# Mutating an antibody Fv against UPF0434 protein IP80_09120

The target is the bacterial UPF0434 protein IP80_09120: MSLDHRLIDLLVCPVCKGPLEMHRDAEQRPTALVCPADRLAFPLRDGIPVMLESEARPLDGPAAA

The starting Fv, numbered sequentially along each chain, was: VH: QVQLLQSGAELVRPGSSVKISCKASGYTFTDHHIHWVKQRPGQGLEWIGQINLRLDRTHYNGNFRDKATLTADKSSSTAYMHLSSLTSEDSAVYFCARLDRPHLALDYWGQGTLVTVSA VL: DIQMTQSPASLSVSVGETVTITCRASENISFYLIWYQQKQGKSPQLLVYAADNLADGVPSRFSGSGSGTQYSLKINSLQSEDFGSYYCQHVYGGSLTFGAGTKLEIK

The predicted pose of the binder on its target:
């Protein structure tokens, strides 16, 4: 199963409805769809994006107090 | 009506620090991220960083990682930027701005805070 | 890092003229290029998002266009209130990059 660029353009961040970026590893394999607005990474399972807020991983550490 | 109201101008000595506030009103504070932007006199815009108020996380321009610290007080709907170890290169107007996340655009801006670093 | 090259740096024009400002990226970027207007002594204001969508309240004499590495902001029939500085912006990974700006002066 592969991700078409045009299919990715139809997907939105489930948190903010904003656009997504495809992130890849050193071997150019897709690893996550990233919401740049929220800096949240959504996983790929069997090549399928899991577009659920509960599955997102934040890219940042906690804000300073 | 959405408003970002910043603290007043600062005149400070080299080596000191300053904390600029940005009080938000007219929307739910935690629904939008706050970005900070620097503008030196007669110069362009330079992005400093953002604070994600929903997740309580920050992301910085690498040029500002050792200069700026972004915080917020949700109970007062106020974002803060602390600037440390000030030099003349830090003399600028500093803006806070709200991110419209679906459009990746800064849709509302504060009025700016002038910081002047003078011996 | 993607560099944004904005041209011209300044421009002196008369009311009623048509102006085009360009913003070039060092590599292909998405349609999420943004334009801001900053009138002298004021904060920037959102003008165009997603390359060609006018923000609310922006007059129709403004238009954005472009794709890939080349983007433009056009002002038809320039008005006296249009002078100031114009900035493009790109976003990647949540990091914002501004062009160096174009100062538009009314003759």
């Amino acid at each position: 199963m592969s991700l078409d660029h045009r299919l990715i353009d139809l997907l939105v961040c489930p948190v903010c409805k904003g656009p997504l970026e495809m992130h890849r590893d050193a071997e150019q394999r897709p690893t996550a769809l990233v919401c740049p607005a929220d800096r949240l990474a959504f996983p790929l399972r069997d090549g399928i994006p899991v577009m659920l807020e509960s599955e997102a991983r934040p890219l940042d550490g906690p804000a300073a107090a | 009506q959405v408003q970002l109201l910043q603290s007043g101008a600062e005149l400070v000595r080299p080596g000191s620090s300053v904390k600029i506030s940005c009080k938000a009103s007219g929307y739910t504070f935690t629904d939008h991220h706050i970005h900070w932007v620097k503008q030196r006199p007669g110069q362009g815009l330079e992005w400093i960083g953002q604070i994600n108020l929903r997740l309580d996380r920050t992301h910085y321009n690498g040029n500002f990682r050792d200069k700026a610290t972004l915080t917020a007080d949700k109970s007062s709907s106020t974002a803060y930027m602390h600037l440390s170890s000030l030099t003349s290169e830090d003399s600028a107007v500093y803006f806070c701005a709200r991110l419209d996340r679906p459009h990746l655009a800064l849709d509302y801006w504060g009025q700016g805070t002038l910081v002047t670093v003078s011996a | 890092d993607i560099q944004m090259t904005q041209s011209p740096a300044s421009l002196s024009v008369s009311v009623g003229e048509t102006v085009t400002i360009t913003c070039r990226a060092s590599e292909n970027i998405s349609f999420y290029l943004i334009w801001y207007q900053q009138k002298q002594g004021k904060s920037p204001q959102l003008l165009v998002y997603a390359a060609d969508n006018l923000a609310d309240g922006v007059p129709s004499r403004f238009s954005g266009s472009g794709s890939g590495t080349q983007y433009s902001l056009k002002i038809n029939s320039l008005q006296s209130e249009d002078f100031g500085s114009y900035y493009c912006q790109h976003v990647y990974g949540g990091s914002l990059t501004f062009g160096a700006g174009t100062k538009l002066e009314i003759k």

Every structure and binding effect described here was computed, not measured.

## Design 1

For VH Arg101→Met/VH Leu104→Lys/VL Val91→Tyr/VL Gly93→His, we'd expect much weaker binding than the starting design's. No reliable complex emerged. VH Arg101 had formed a salt bridge with target Asp38, which methionine cannot do, and VH Leu104 had rested on target Pro19, Pro36 and Ala37, a nonpolar patch unlikely to welcome lysine. The starting Fv remained the working design.

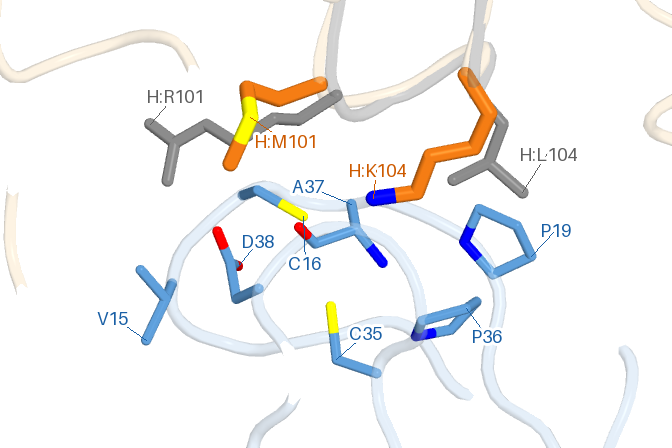
VH Arg101→Met/VH Leu104→Lys overlaid on the earlier pose near target Cys16, Pro19, Pro36 and Asp38, with old side chains gray, new ones orange and target residues blue. Each close-up shows one of several predicted models, with close polar atoms joined by dashes; the description keeps to bonds found in a majority of the models.

## Design 2

Per the model, VH His59→Arg/VL Tyr92→Phe/VL Gly94→Leu probably impaired recognition severely, and it was dropped. Its pose was unresolved. VH His59 had hydrogen-bonded to target Arg39, so arginine may have set like charges against each other. Leucine also added bulk where VL Gly94 had skimmed target Pro36 and Arg39.

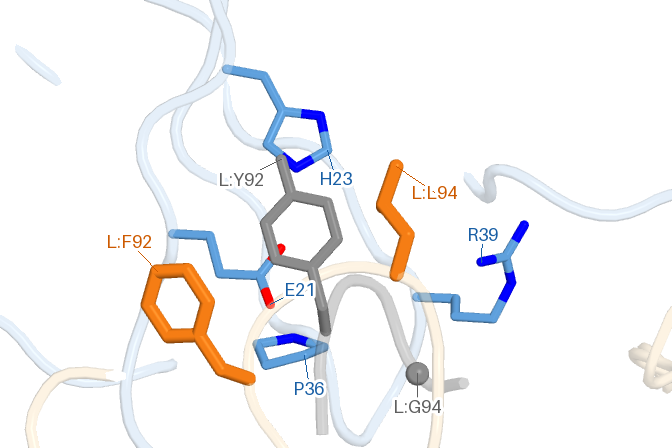
VL Gly94→Leu/VL Tyr92→Phe overlaid on the earlier pose near target Glu21, His23, Pro36 and Arg39.

## Design 3

If tested, VH Leu99→Met/VL Tyr32→Trp/VL Gly93→Met should come out behind the working design, going by the prediction. Again no pose could be trusted. The backbone of VL Gly93 had hydrogen-bonded to target Glu21 and Arg39, a close approach that a side chain might obstruct, though the other mutations could also be responsible.

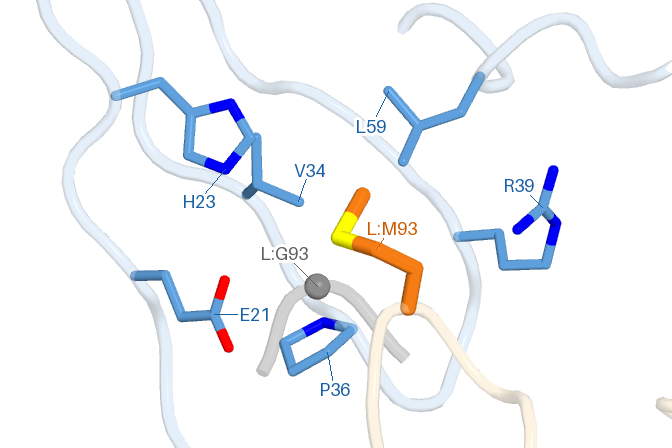
VL Gly93→Met with target Glu21, His23, Pro36 and Arg39.

## Design 4

With VH Arg54→Lys/VH Leu99→Phe/VH Arg101→Lys/VL Tyr32→Arg applied, predicted binding was maintained. The salt bridges from VH 54 to target Glu53 and VH 101 to target Asp38 disappeared. Meanwhile, VL Arg32 paired with target Glu21, VH Lys54 hydrogen-bonded to the target's Val15 backbone, and VH Phe99 still touched target Ala37. Gains and losses may have cancelled, and nothing was carried forward.

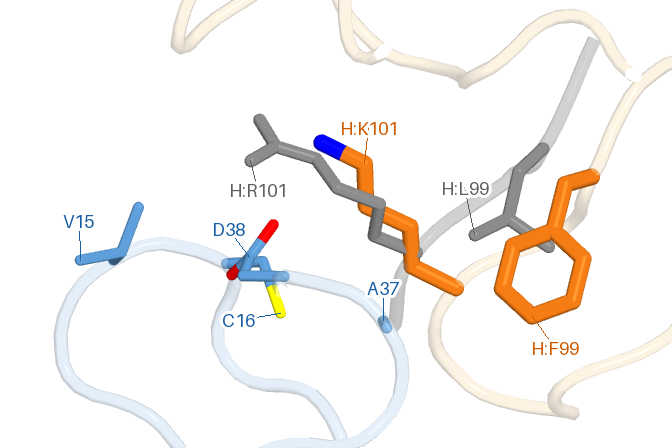
VH Arg101→Lys/VH Leu99→Phe with target Val15, Cys16, Ala37 and Asp38.

## Design 5

For VH Arg57→Tyr/VH Leu99→Gly/VL Gly93→Leu, we'd expect far weaker binding than the working design's. The model found no dependable pose. VH Arg57 had lain along target Pro58, Asp60 and Gly61. Beyond replacing it, this set removed the side chain covering target Ala37 and added one at VL 93, either of which could have spoiled the fit.

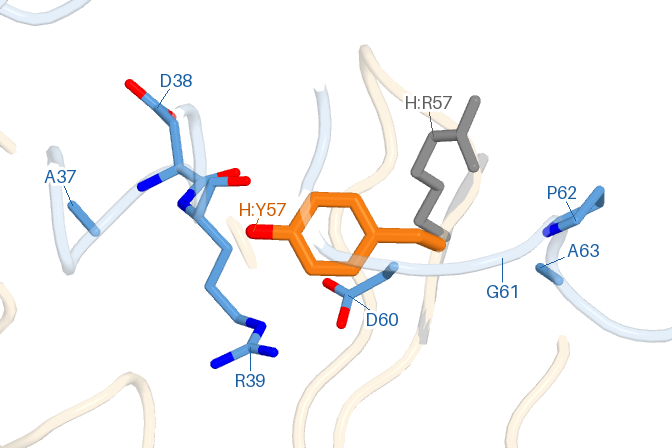
VH Arg57→Tyr overlaid on the earlier pose near target Arg39, Asp60, Gly61 and Pro62.

## Design 6

Per the model, VH Asp56→Glu probably left recognition intact, and it was not adopted. The backbone hydrogen bond to target Ala63 faded, while neighboring VH Arg54 and Leu55 lost contact with target Val15, Glu53 and Leu40. Those contacts were apparently dispensable here.

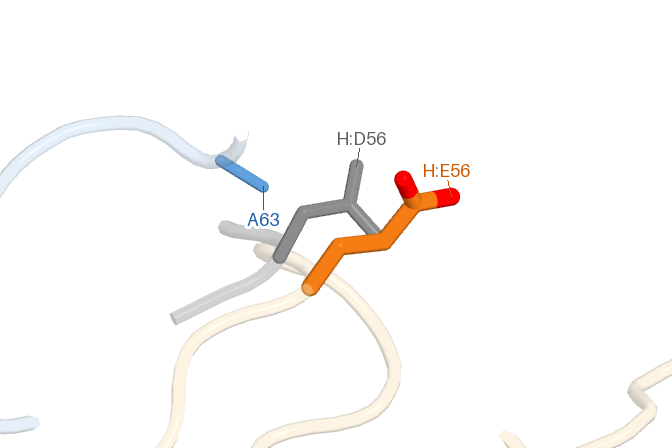
VH Asp56→Glu beside target Ala63.

## Design 7

If tested, VH His33→Asn/VH Arg54→Lys/VH Pro102→Arg is predicted to come out ahead, so it became the working design. VH Asn33 kept the hydrogen bond to the target's Ala37 backbone but not the one to Asp38, and VH Asn52 gained a bond to that same backbone. VH Lys54 lacked the salt bridge to target Glu53, and VH Arg102 only grazed target Lys17 and Pro19. A better polar fit around target Ala37 is plausible, but no single mutation can be credited.

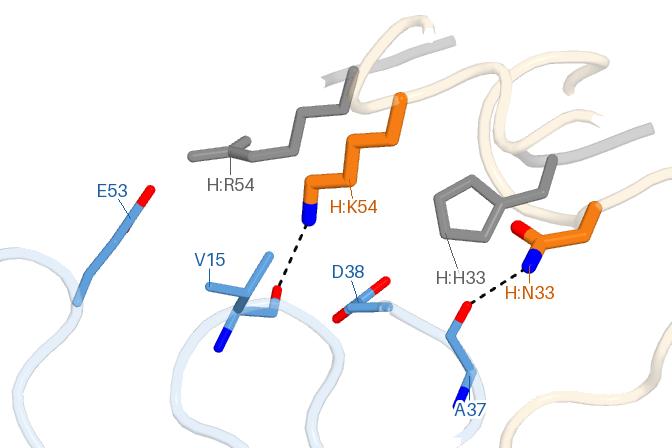
VH His33→Asn/VH Arg54→Lys with target Val15, Ala37, Asp38 and Glu53.

## Design 8

With VL Tyr32→Gln applied, modelled binding was reduced, so tyrosine stayed. Its ring had lain against target Pro19, a favorable type of pairing, whereas glutamine merely brushed target Glu21 and Pro36. The bond from VH Asn52 to the target's Ala37 backbone also went. Either loss could have mattered in this background.

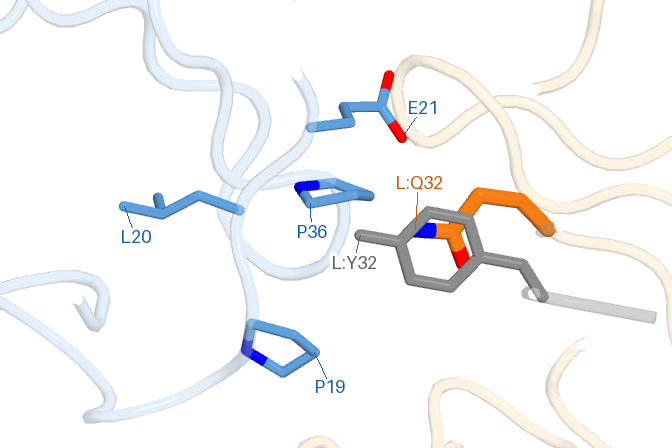
VL Tyr32→Gln with target Pro19, Leu20, Glu21 and Pro36.

## Design 9

For VH Arg102→Leu/VL Tyr32→Met/VL Tyr92→Phe, we'd expect weaker binding than the working design's. VL Phe92 still lay against target Glu21 and His23, so that contact needed no hydroxyl, and VH 102 remained peripheral. As in design 8, the contact with target Pro19 from VL 32 and the VH Asn52 bond to target Ala37 were lost, suggesting a shared cause.

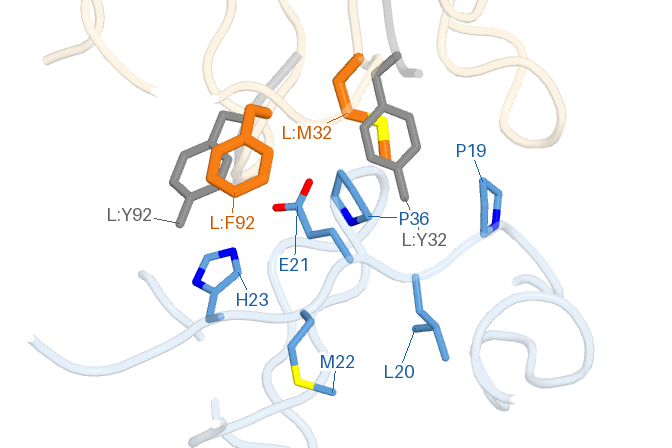
VL Tyr92→Phe/VL Tyr32→Met with target Pro19, Glu21, His23 and Pro36.

## Design 10

Per the model, VH Leu55→Gly/VH Arg102→Glu/VL Tyr32→Asp/VL Ser95→Gly probably impaired recognition greatly. No convincing pose formed. Glycine removed the side chain that had leaned on target Asp38 and Leu40, and the new acids may have been repelled by a site containing target Glu21 and Asp38.

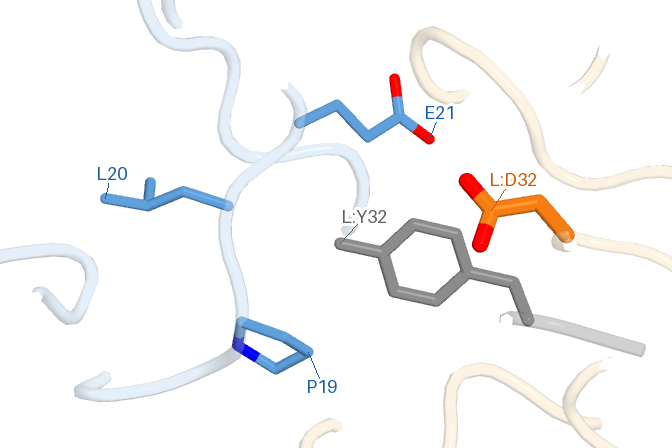
VL Tyr32→Asp with target Pro19, Leu20 and Glu21.

## Design 11

If tested, VH Arg57→Ser/VH Arg102→Ile/VH Leu104→Phe/VL Tyr32→Thr should trail the working design badly, according to the model. Its placement was uncertain. VH Leu104 and VL Tyr32 had both covered target Pro19, so changing them together may have ruined that fit, even though phenylalanine is also hydrophobic.

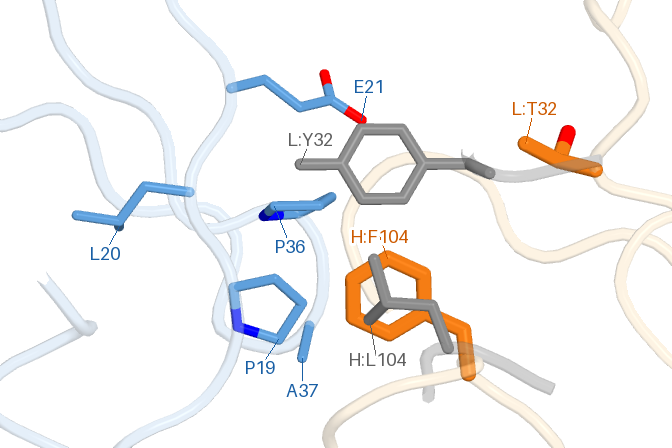
VH Leu104→Phe/VL Tyr32→Thr with target Pro19, Glu21, Pro36 and Ala37.

## Design 12

With VH Arg101→Lys applied, predicted binding was enhanced, and this became the working design. By this stage the arginine had been contacting only target Cys16. Lysine kept that contact, reached target Ala37 and restored the salt bridge to target Asp38, which apparently outweighed losing the VH Asn52 bond to target Ala37. The same lysine had made no salt bridge in design 4, so its value probably depended on its neighbors.

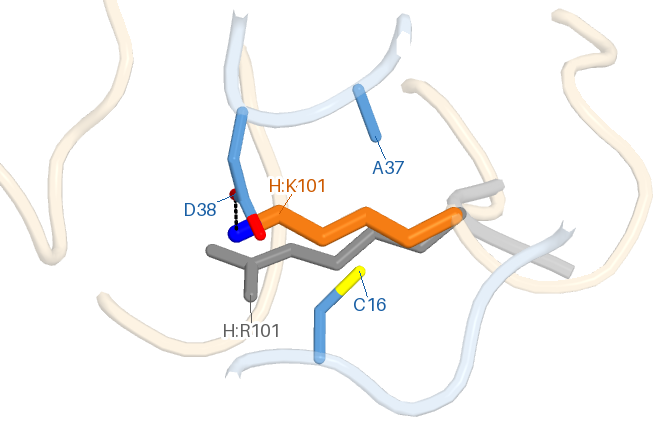
VH Arg101→Lys with target Cys16, Ala37 and Asp38.

## Design 13

For VH Leu104→Gly/VL Tyr32→Asp/VL Gly94→Pro, we'd expect much weaker binding than the working design's. No credible complex was obtained. The set stripped away the side chains covering target Pro19, and proline may have distorted the VL CDR3 backbone beside target Arg39.

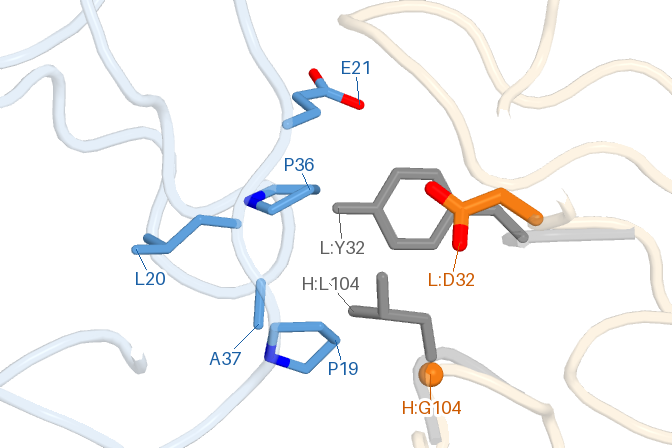
VL Tyr32→Asp/VH Leu104→Gly overlaid on the earlier pose near target Pro19, Glu21, Pro36 and Ala37.

## Design 14

Per the model, VH His32→Tyr/VH His103→Arg/VL Tyr32→Gln/VL Ser95→Glu probably enhanced recognition, and the whole set joined the working design. The contacts don't explain why. Neither VH position touched the target consistently, and VL Gln32 gave up target Pro19. VL Glu95 came near target Arg39, a complementary charge, but hardly made contact. Since VL Tyr32→Gln alone had been unfavorable, the other mutations or the changed background may have compensated.

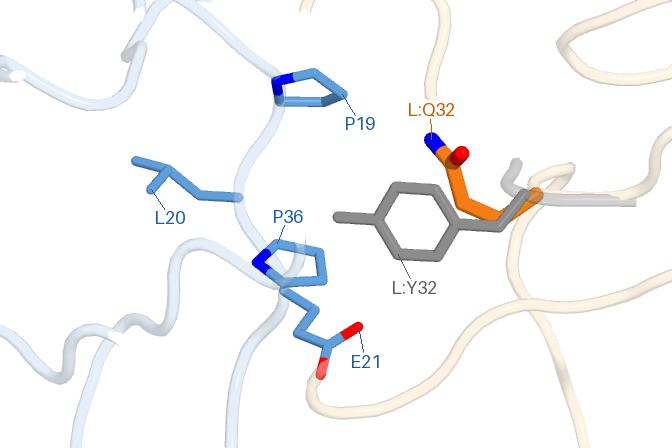
VL Tyr32→Gln with target Pro19, Leu20, Glu21 and Pro36.

## Design 15

If tested, VH Leu53→Pro is predicted to fall behind the working design. Neither residue had lasting target contact, yet VH Asn52 lost its hydrogen bond to target Asp38, and VH Leu55 came away from target Asp38 and Leu40. Proline restricts the backbone and probably reshaped VH CDR2.

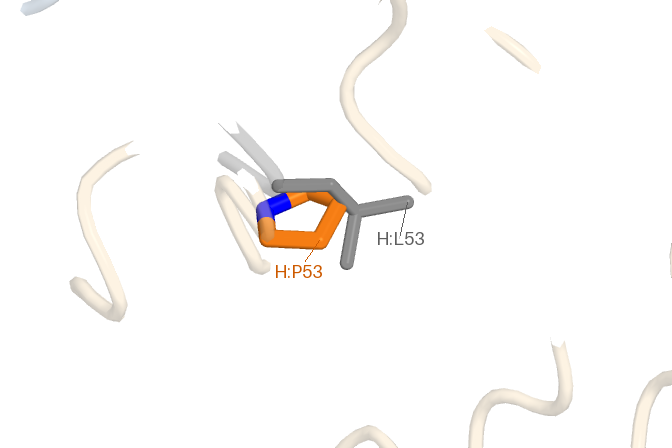
VH Leu53→Pro, with no target residue close enough to be drawn.

## Design 16

With VH Leu99→Thr applied, computed binding was reduced, so leucine stayed. The shorter, more polar threonine no longer held against target Ala37, and VH His59 lost its hydrogen bond to target Arg39. A new salt bridge from VL Glu95 to that arginine was apparently not enough to compensate.

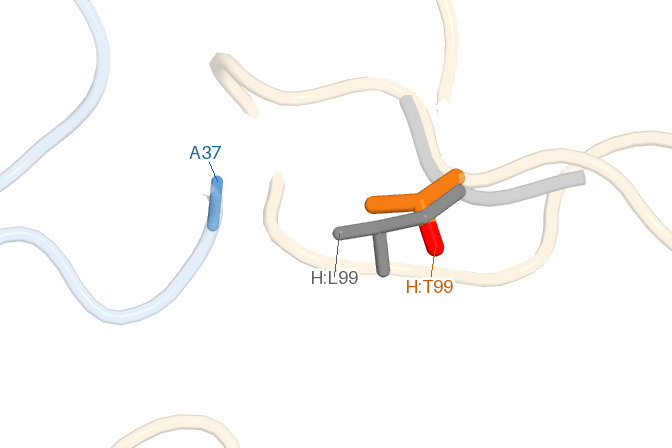
VH Leu99→Thr beside target Ala37.

## Design 17

For VH Leu55→Phe/VH His59→Tyr/VH Lys101→Arg/VL Gly94→Asn, we'd expect far weaker binding than the working design's. The pose could not be settled. The set reversed the favorable mutation of design 12, replaced the histidine bonded to target Arg39 and Asp60, and added bulk at VH 55 and VL 94. Any of these could have contributed.

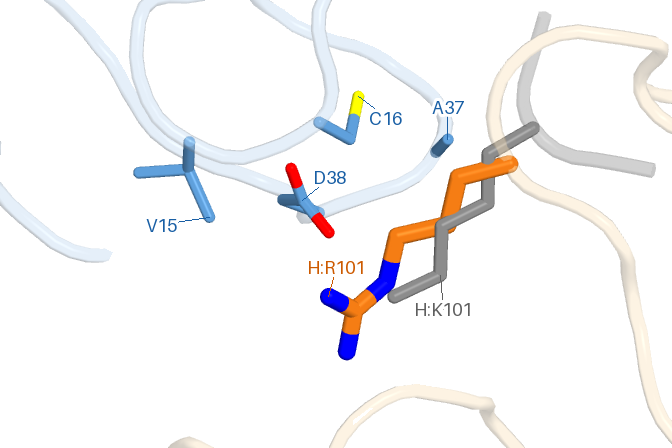
VH Lys101→Arg with target Val15, Cys16, Ala37 and Asp38.

## Design 18

Per the model, VL Gly94→Thr probably impaired recognition severely, and it was discarded. Glycine had only skimmed target Pro36 and Arg39, while threonine made a backbone hydrogen bond to that arginine, so the contacts don't account for the drop. The loop may need glycine's small size or backbone freedom, which would also fit designs 2, 13 and 17.

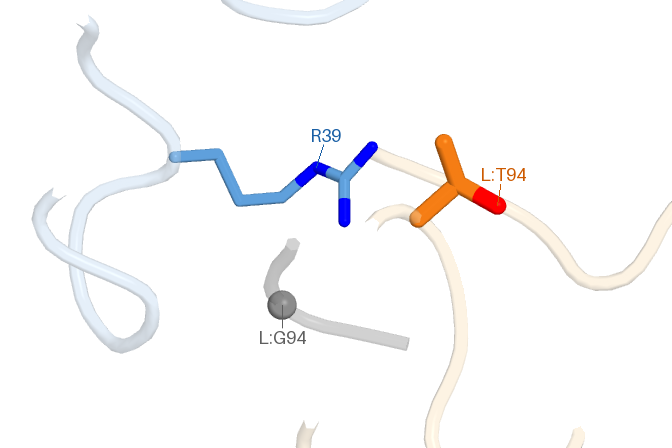
VL Gly94→Thr near target Arg39, with the previous binder overlaid on the new pose.

## The resulting Fv

The best overall was design 14, which combined its own mutations with those of designs 7 and 12. It had a confidently modelled interface and was predicted to bind far better than the starting Fv.

Its sequence was: VH: QVQLLQSGAELVRPGSSVKISCKASGYTFTDYNIHWVKQRPGQGLEWIGQINLKLDRTHYNGNFRDKATLTADKSSSTAYMHLSSLTSEDSAVYFCARLDKRRLALDYWGQGTLVTVSA VL: DIQMTQSPASLSVSVGETVTITCRASENISFQLIWYQQKQGKSPQLLVYAADNLADGVPSRFSGSGSGTQYSLKINSLQSEDFGSYYCQHVYGGELTFGAGTKLEIK

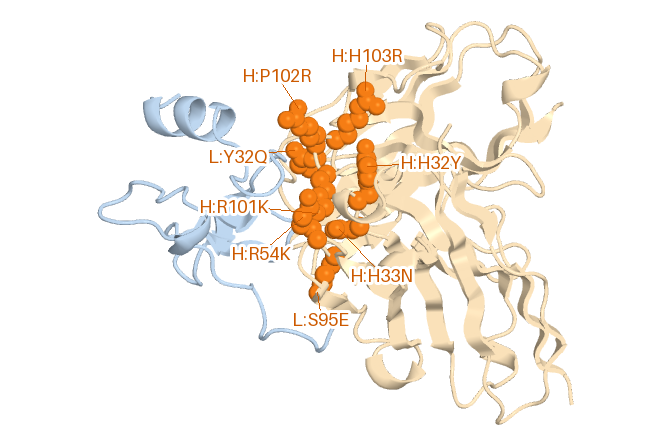
The whole final complex, with the target pale blue, the Fv pale orange and side chains that differ from the start as orange spheres.

## What this target wants

The predictions favor a binder centered on the target's Pro36–Arg39 loop. Target Asp38 suits a positive charge at VH 101, where lysine beat arginine when compared alone, and a hydrogen bond from VH Asn52. VH Asn33 supplies a small polar partner for the target's Ala37 backbone, and VH His59 bonds to target Arg39 and Asp60.

Around these, the model favors leucines: VH 99 on target Ala37, VH 104 on target Pro19, Pro36 and Ala37, and VH 55 on target Asp38 and Leu40. An aromatic ring at VL 92 covers target Glu21 and His23, while glycines at VL 93 and 94 seem to let the backbone approach target Glu21 and Arg39. The preference at VL 32 appears to depend on context.

The clearest things to avoid are a side chain at VL 94, proline at VH 53 and a short polar residue at VH 99. Replacing VH Leu55, VH His59, VH Leu104 or VL Gly93 also went with poorer predictions every time, though only alongside other mutations.